# Designing a minibinder for a Pedobacter DUF1292 protein

The target is a DUF1292 domain-containing protein from Pedobacter.

Target sequence: MFLYFLNSRPLPNKKADWMLSIKNRPMESFEIQLLEDHFKIEPLENGLYRILEGENKLGVIYAEADGDQVVWETQDELDYDFVQQIGELITEHNM

Starting binder: DEEKKITRIIERIGKIARRLYQMLKGELSEKELRLLIRILEIQIEILEEIAKRNPKLRKRANFLIGQAERIIKHIEEKIKEMQ

Predicted structure:
């Protein structure tokens, strides 16, 4: 079991995965779970996403192309790895 | 080049943490749970060394250490419930 999980496919961060996720992108808010925490994701205009925890608006993130991969960005004060992890979950949701 | 290599290590550790947490939603034996703790402890040791030697990556490493510690606590609670 453990070796199986370590050898499983990486979570989606490739440009192709992201482009597919845009094509199927819902406009309704949805929930994601990162570890034991639950967040609400509000899709906004122009490919932006607002992250909420309960009623607290944590910030807005968006994807940028970086070669054949995608990097998630924010103008807000959020941990870099947190933003990448949420972005990958959003991409997974939209696929 | 060296900073790029270390950055990739951090990115991989973050992805592994999420996968380990997904494994915890399933049924794991006590032996498997203790193995996961050992892996996370090794990851924390790596992240602590990265934070010590790389000021630019310190905040990122500390964030991942916190995630790993939360997962270990969750595993320890599961083991206690099995006893």
């Amino acid at each position: 079991m453990f070796l199986y999980f370590l050898n499983s496919r990486p979570l989606p961060n490739k440009k192709a995965d992201w482009m597919l996720s845009i094509k199927n992108r819902p406009m309704e808010s949805f929930e994601i779970q990162l570890l034991e925490d639950h967040f609400k994701i509000e899709p906004l205009e122009n490919g932006l996403y607002r992250i909420l925890e309960g009623e607290n608006k944590l910030g807005v993130i968006y994807a940028e192309a970086d070669g054949d991969q995608v990097v998630w960005e924010t103008q807000d004060e959020l941990d870099y790895d947190f933003v990448q992890q949420i972005g990958e979950l959003i991409t997974e949701h939209n696929m | 080049d060296e900073e790029k290599k270390i950055t990739r290590i951090i990115e991989r550790i973050g992805k592994i943490a999420r996968r380990l947490y997904q494994m915890l939603k399933g049924e794991l034996s006590e032996k498997e749970l203790r193995l996961l703790i050992r892996i996370l402890e090794i990851q924390i040791e790596i992240l602590e060394e990265i934070a010590k030697r790389n000021p630019k990556l310190r905040k990122r490493a500390n964030f991942l250490i916190g995630q790993a510690e939360r997962i270990i606590k969750h595993i320890e609670e599961k083991i206690k419930e099995m006893q």

All structures and binding outcomes here are computed predictions, not experimental measurements.

## Round 1

What is the binding outcome of E to R at binder position 27, a loop site with no steady contact, and R to K at 60, which touches target Y80 and salt-bridges target D81?

A large predicted reduction, leaving no reliable pose. Lysine keeps the charge, so arginine's broad, flat tip may matter, though either substitution could be responsible.

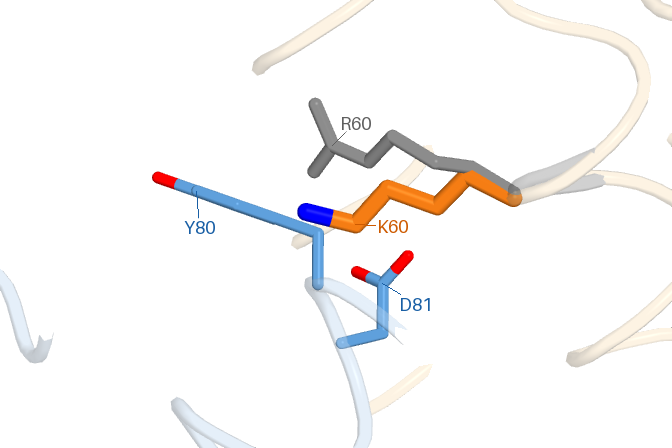
R to K at 60 overlaid on the earlier pose, with the old side chain gray, the new orange, and target Y80 and D81 blue. These views use one predicted model apiece and draw its polar contacts as dashes; only those that persist from model to model count as bonds in the text.

## Round 2

Binder R60 pairs with target D81, while binder Q67 touches target L35 and hydrogen-bonds to target Q85. Would R to H at 60 with Q to N at 67 beat the current lead?

Probably not; it is predicted to fall far short. No dependable pose emerges, perhaps because the shorter side chains cannot reach their partners.

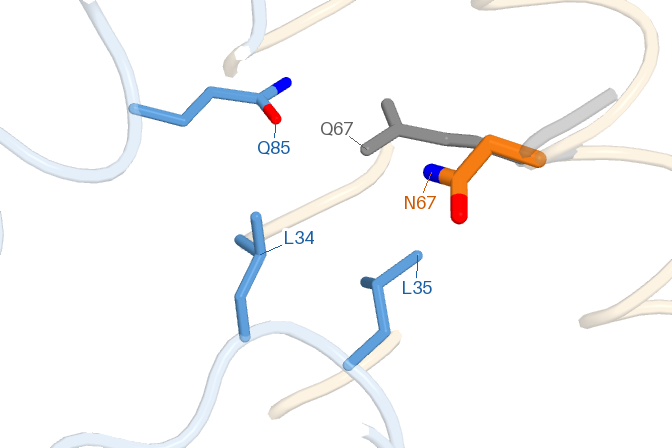
Q to N at 67 overlaid on the earlier pose, near target L34, L35 and Q85.

## Round 3

Is affinity likely to rise or fall with I to V at 39, which contacts target F2, and R to Q at 60, the partner of target D81?

Likely to fall sharply, with the modelled placement uncertain. Three poor variants now share the loss of binder R60, suggesting that it anchors the interface.

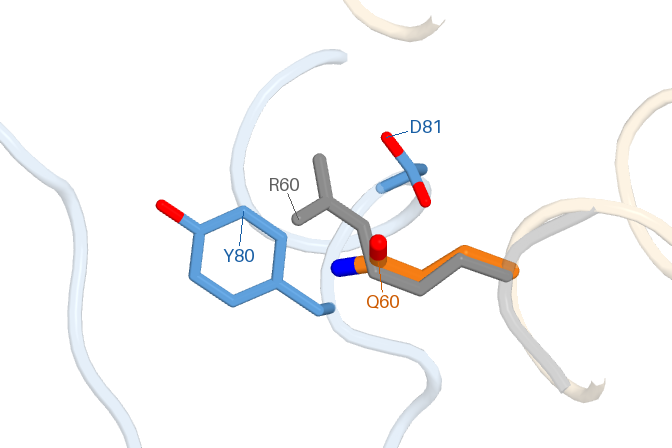
R to Q at 60 overlaid on the earlier pose, near target Y80 and D81.

## Round 4

What is the verdict on L to W at 20, which lacks a steady contact, and R to Y at 70, which salt-bridges target E36 and D37?

Indifferent: no real predicted change. Binder W20 finds no steady partner, and Y70 rests against target L35 and E36. The salt bridges may be dispensable, or offset by new contacts.

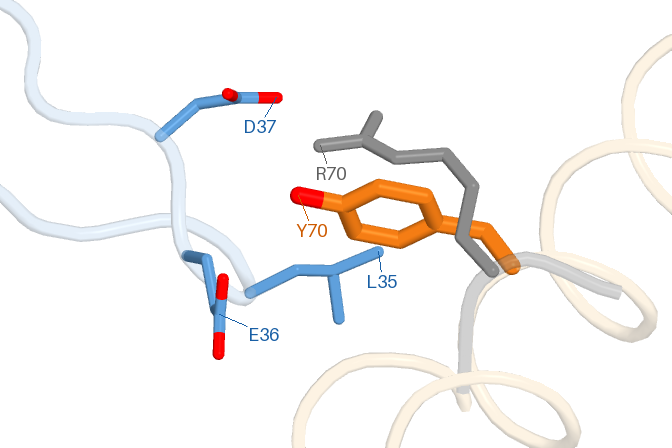
R to Y at 70, with target L35, E36 and D37.

## Round 5

Binder R19 touches target P10 and hydrogen-bonds to the target's R9 backbone; binder M23 lies against target F2 and F5. Is R to Q at 19 with M to L at 23 harmful or helpful?

Neither, by prediction. Binder Q19 bonds to the target's L6 backbone and touches target L11, while L23 meets target F5 and L6. Similar contacts seem to replace those lost.

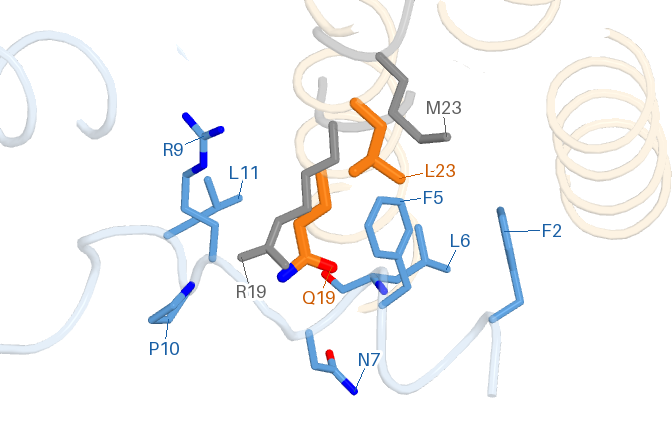
R to Q at 19 and M to L at 23, with target F2, F5, L6 and R9 to L11.

## Round 6

What comes of K to E at 15, which grazes target N13 and E88, and L to E at 28, a loop residue without a steady target contact?

A steep drop in predicted binding, with no trustworthy pose. Glutamate at 15 plausibly repels target E88, although the loop substitution may contribute.

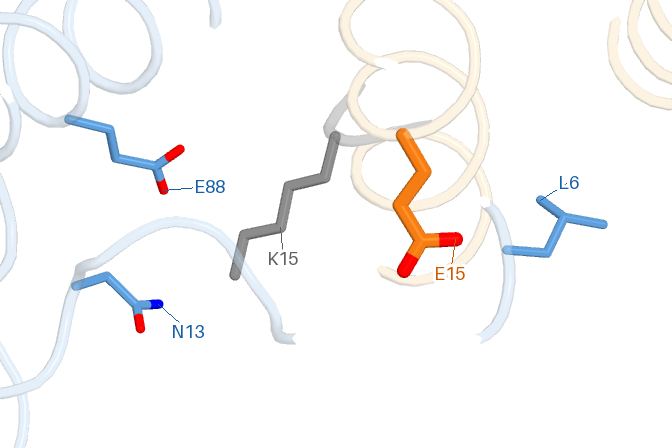
K to E at 15 overlaid on the earlier pose, near target L6, N13 and E88.

## Round 7

Binder A17 brushes target L35, and binder I71 sits against it. Would A to I at 17 with I to V at 71 outperform the current lead?

Yes, the prediction says, and this becomes the current lead. Both positions keep much the same contacts, which leaves the gain unexplained.

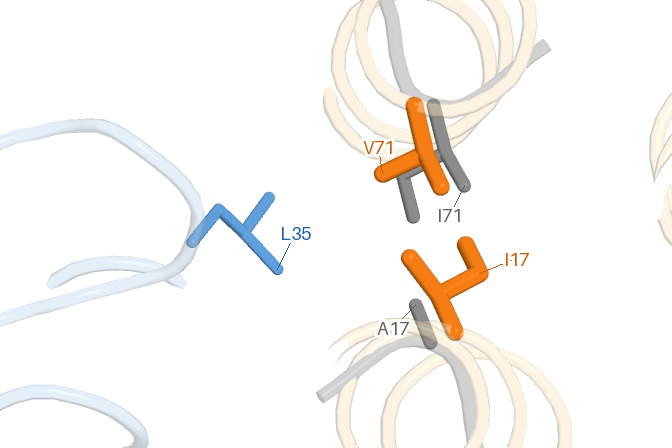
A to I at 17 and I to V at 71, with target L35.

## Round 8

Binder K15 now salt-bridges target E88, and binder L64 skims target D81 and Q85. Is K to R at 15 with L to V at 64 likely to gain or lose affinity?

It is expected to lose affinity. Binder R15 keeps the bridge and adds contact with target L11, while V64 loses steady contact. The shorter valine is the likelier cause, though it is not tested alone.

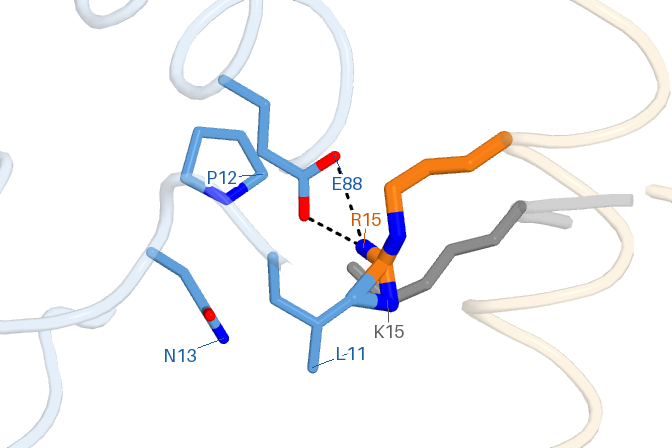
K to R at 15, with target L11, P12, N13 and E88.

## Round 9

What is the verdict on E to L at 11, which has no steady partner, and R to K at 70, which bridges to target E36 and D37?

Favorable: stronger predicted binding, making this the current lead. Binder L11 lightly touches target Y80, D81 and Q84, K70 only grazes target E36, and R18 gains target L89 and a bridge to target E92. Removing a negative charge near target D81 may help.

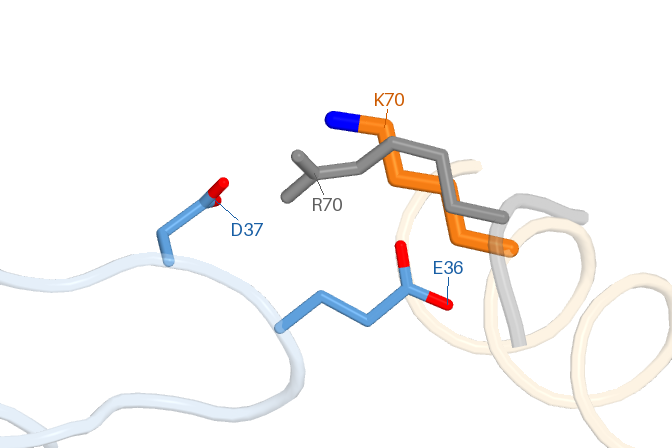
R to K at 70, with target E36 and D37.

## Round 10

Binder G14 and L64 both brush target Q85, and L64 also brushes target D81. Does G to L at 14 with L to Q at 64 help or harm?

It does great predicted harm, and the pose is unresolved. Leucine may crowd a close approach that glycine allows, while glutamine gives up hydrophobic surface.

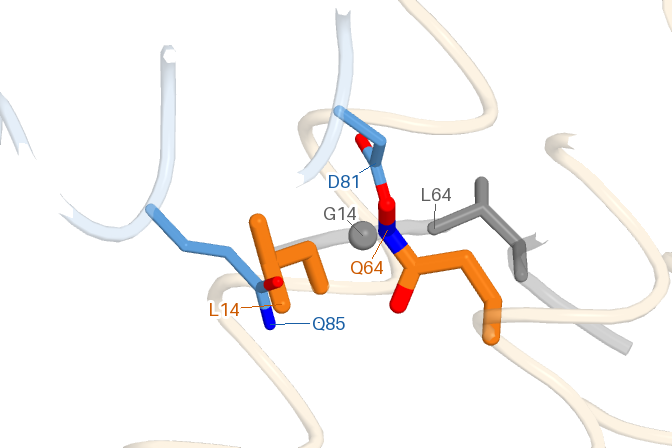
G to L at 14 and L to Q at 64, with target D81 and Q85.

## Round 11

What follows from L to G at binder position 35, which rests on target F2, and H to K at 74, which grazes target E36?

A reduction in modelled binding. Binder K74 keeps its light touch, but G35 loses target F2. Glycine probably costs hydrophobic packing and may loosen the second helix.

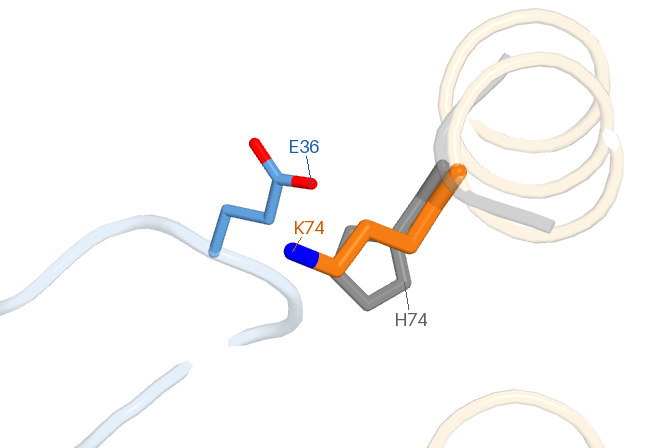
H to K at 74, with target E36.

## Round 12

Would I to L at 39, now without steady contact, and R to M at 60, which engages target Y80 and D81, beat the current lead?

Probably not; computed binding is far weaker, with no settled pose. Methionine is long but cannot form a salt bridge, again pointing to a need for arginine.

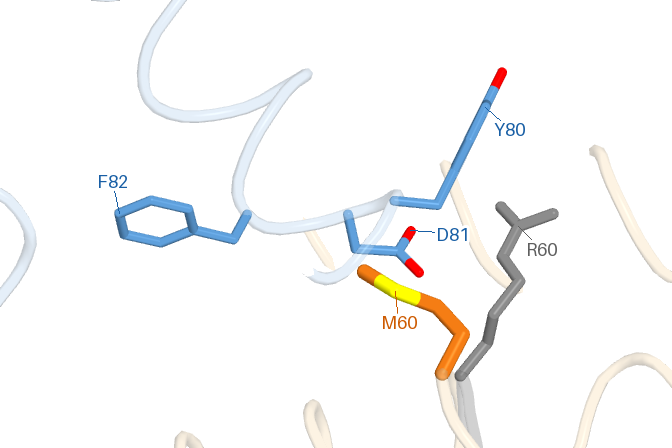
R to M at 60 overlaid on the earlier pose, near target Y80, D81 and F82.

## Round 13

Binder R19 bonds to the target's R9 backbone, and binder L35 contacts target F2. Should affinity rise or fall with R to S at 19 and L to R at 35?

It is predicted to fall. Binder S19 only grazes target S8, and R35 scarcely meets target F2. Serine seems too short, and arginine poorly suited to this hydrophobic patch.

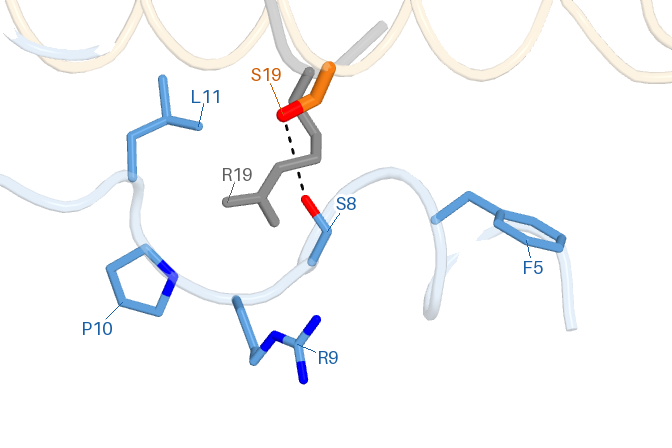
R to S at 19, with target F5 and S8 to L11.

## Round 14

What is the verdict on Q to E at 22, which lacks a steady contact, and F to Y at 63, which lies against target D79, D81 and F82?

Indifferent: predicted binding holds, and the current lead stays. Binder Y63 keeps those contacts and hydrogen-bonds to target Q85, while E22 stays unengaged. The new bond may merely repay the cost of taking a hydroxyl out of water.

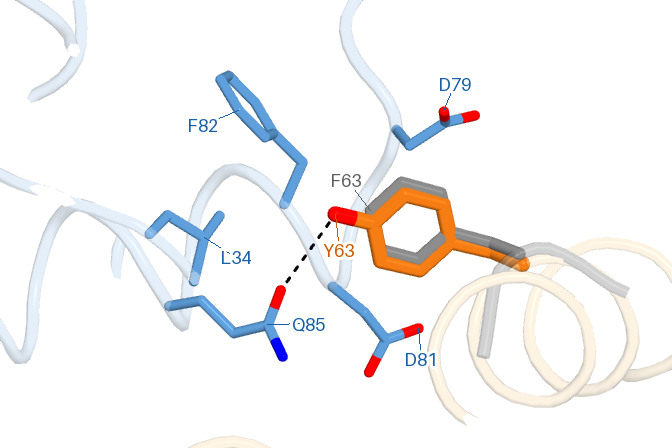
F to Y at 63, with target D79, D81, F82 and Q85.

## Round 15

Binder K15 touches target L11 and bridges to target E88; binder M23 just reaches target F5. Is K to R at 15 with M to T at 23 harmful or helpful?

Helpful, by prediction, and both enter the current lead. Binder R15 keeps lysine's contacts, T23 settles against target F5, and R19 gains a bridge to target E92. Arginine at 15 also appears in the weaker variant of round 8, so the accompanying substitution seems to matter.

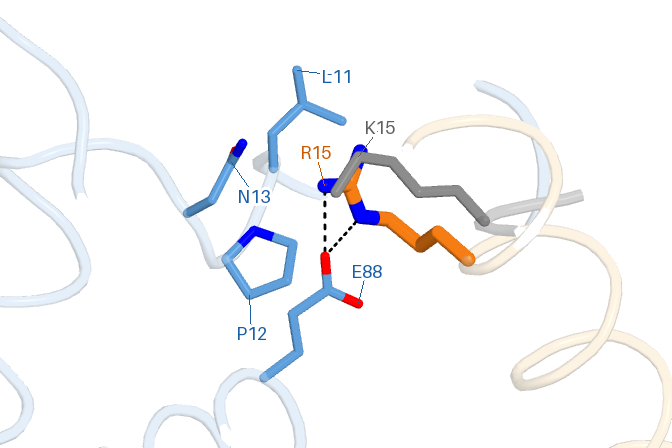
K to R at 15, with target L11, P12, N13 and E88.

## Round 16

What is the outcome of E to F at 32, which contacts target F2, and I to T at 39, which now skims target L3?

No meaningful predicted shift, so neither is kept. Binder F32 still meets target F2, and T39 sits against target L3. Both positions appear tolerant.

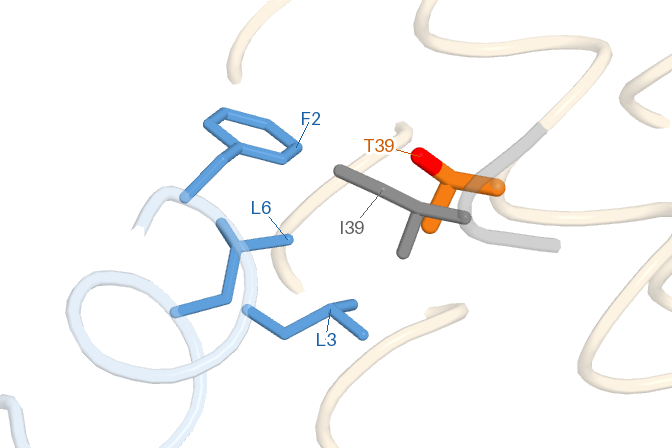
I to T at 39, with target F2, L3 and L6.

## Round 17

Would Q to L at 22, which now grazes target R9 and L89, and L to V at 64, which rests on target D81, surpass the current lead?

Probably not; it is predicted to fall short. Binder L22 has no steady contact, V64 still meets target D81, and the binder's G14 backbone loses its hydrogen bond to target Q85. Both variants carrying V64 fare worse, perhaps because branched valine suits this helix less well.

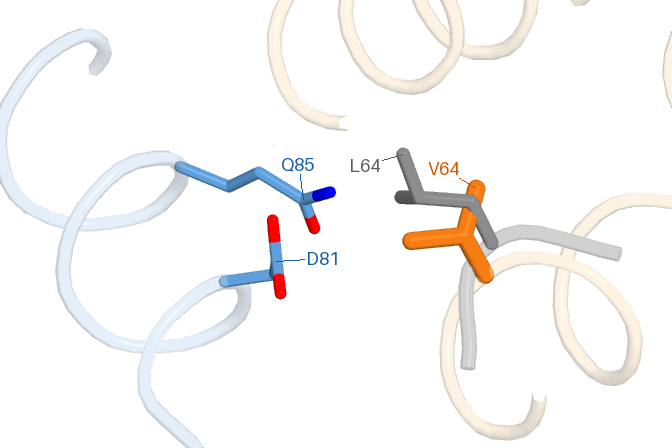
L to V at 64, with target D81 and Q85.

## What does this target want from a binder?

The best design comes from round 15 and is predicted to bind far better than the start. It carries L11, R15, I17, T23, K70 and V71.

Final binder: DEEKKITRIILRIGRIIRRLYQTLKGELSEKELRLLIRILEIQIEILEEIAKRNPKLRKRANFLIGQAEKVIKHIEEKIKEMQ

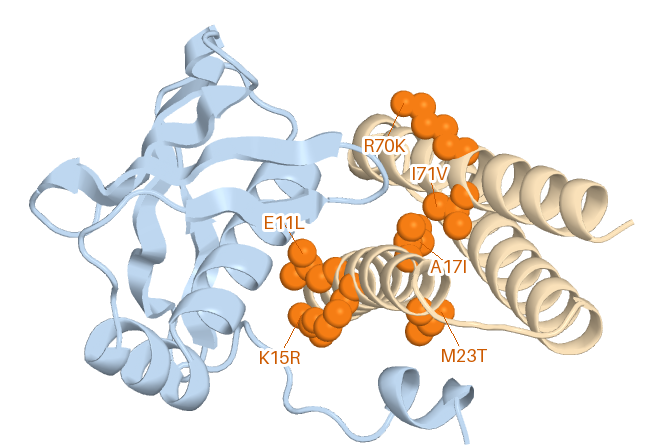
The final complex, with the target pale blue, the binder pale orange and the substituted side chains as orange spheres.

The predictions favor positive side chains facing the target's acidic helix: binder R60 at target D81, and binder R15, R18 and R19 around target E88 and E92. Every variant lacking R60 fares far worse, though each carries a second substitution. The salt bridges from binder position 70 appear expendable.

They also favor hydrophobic packing, with binder L35 and L36 on target F2, binder Y21 and V71 on target L35, and an aromatic ring at binder position 63 against target F82. Compact T23 suits target F5, while binder Q67 and the G14 backbone hydrogen-bond to target Q85.

Judging from paired substitutions, the predictions discourage replacing binder R60, adding bulk at 14, placing an acid at 15 or serine at 19, and giving up leucine at 35 or 64.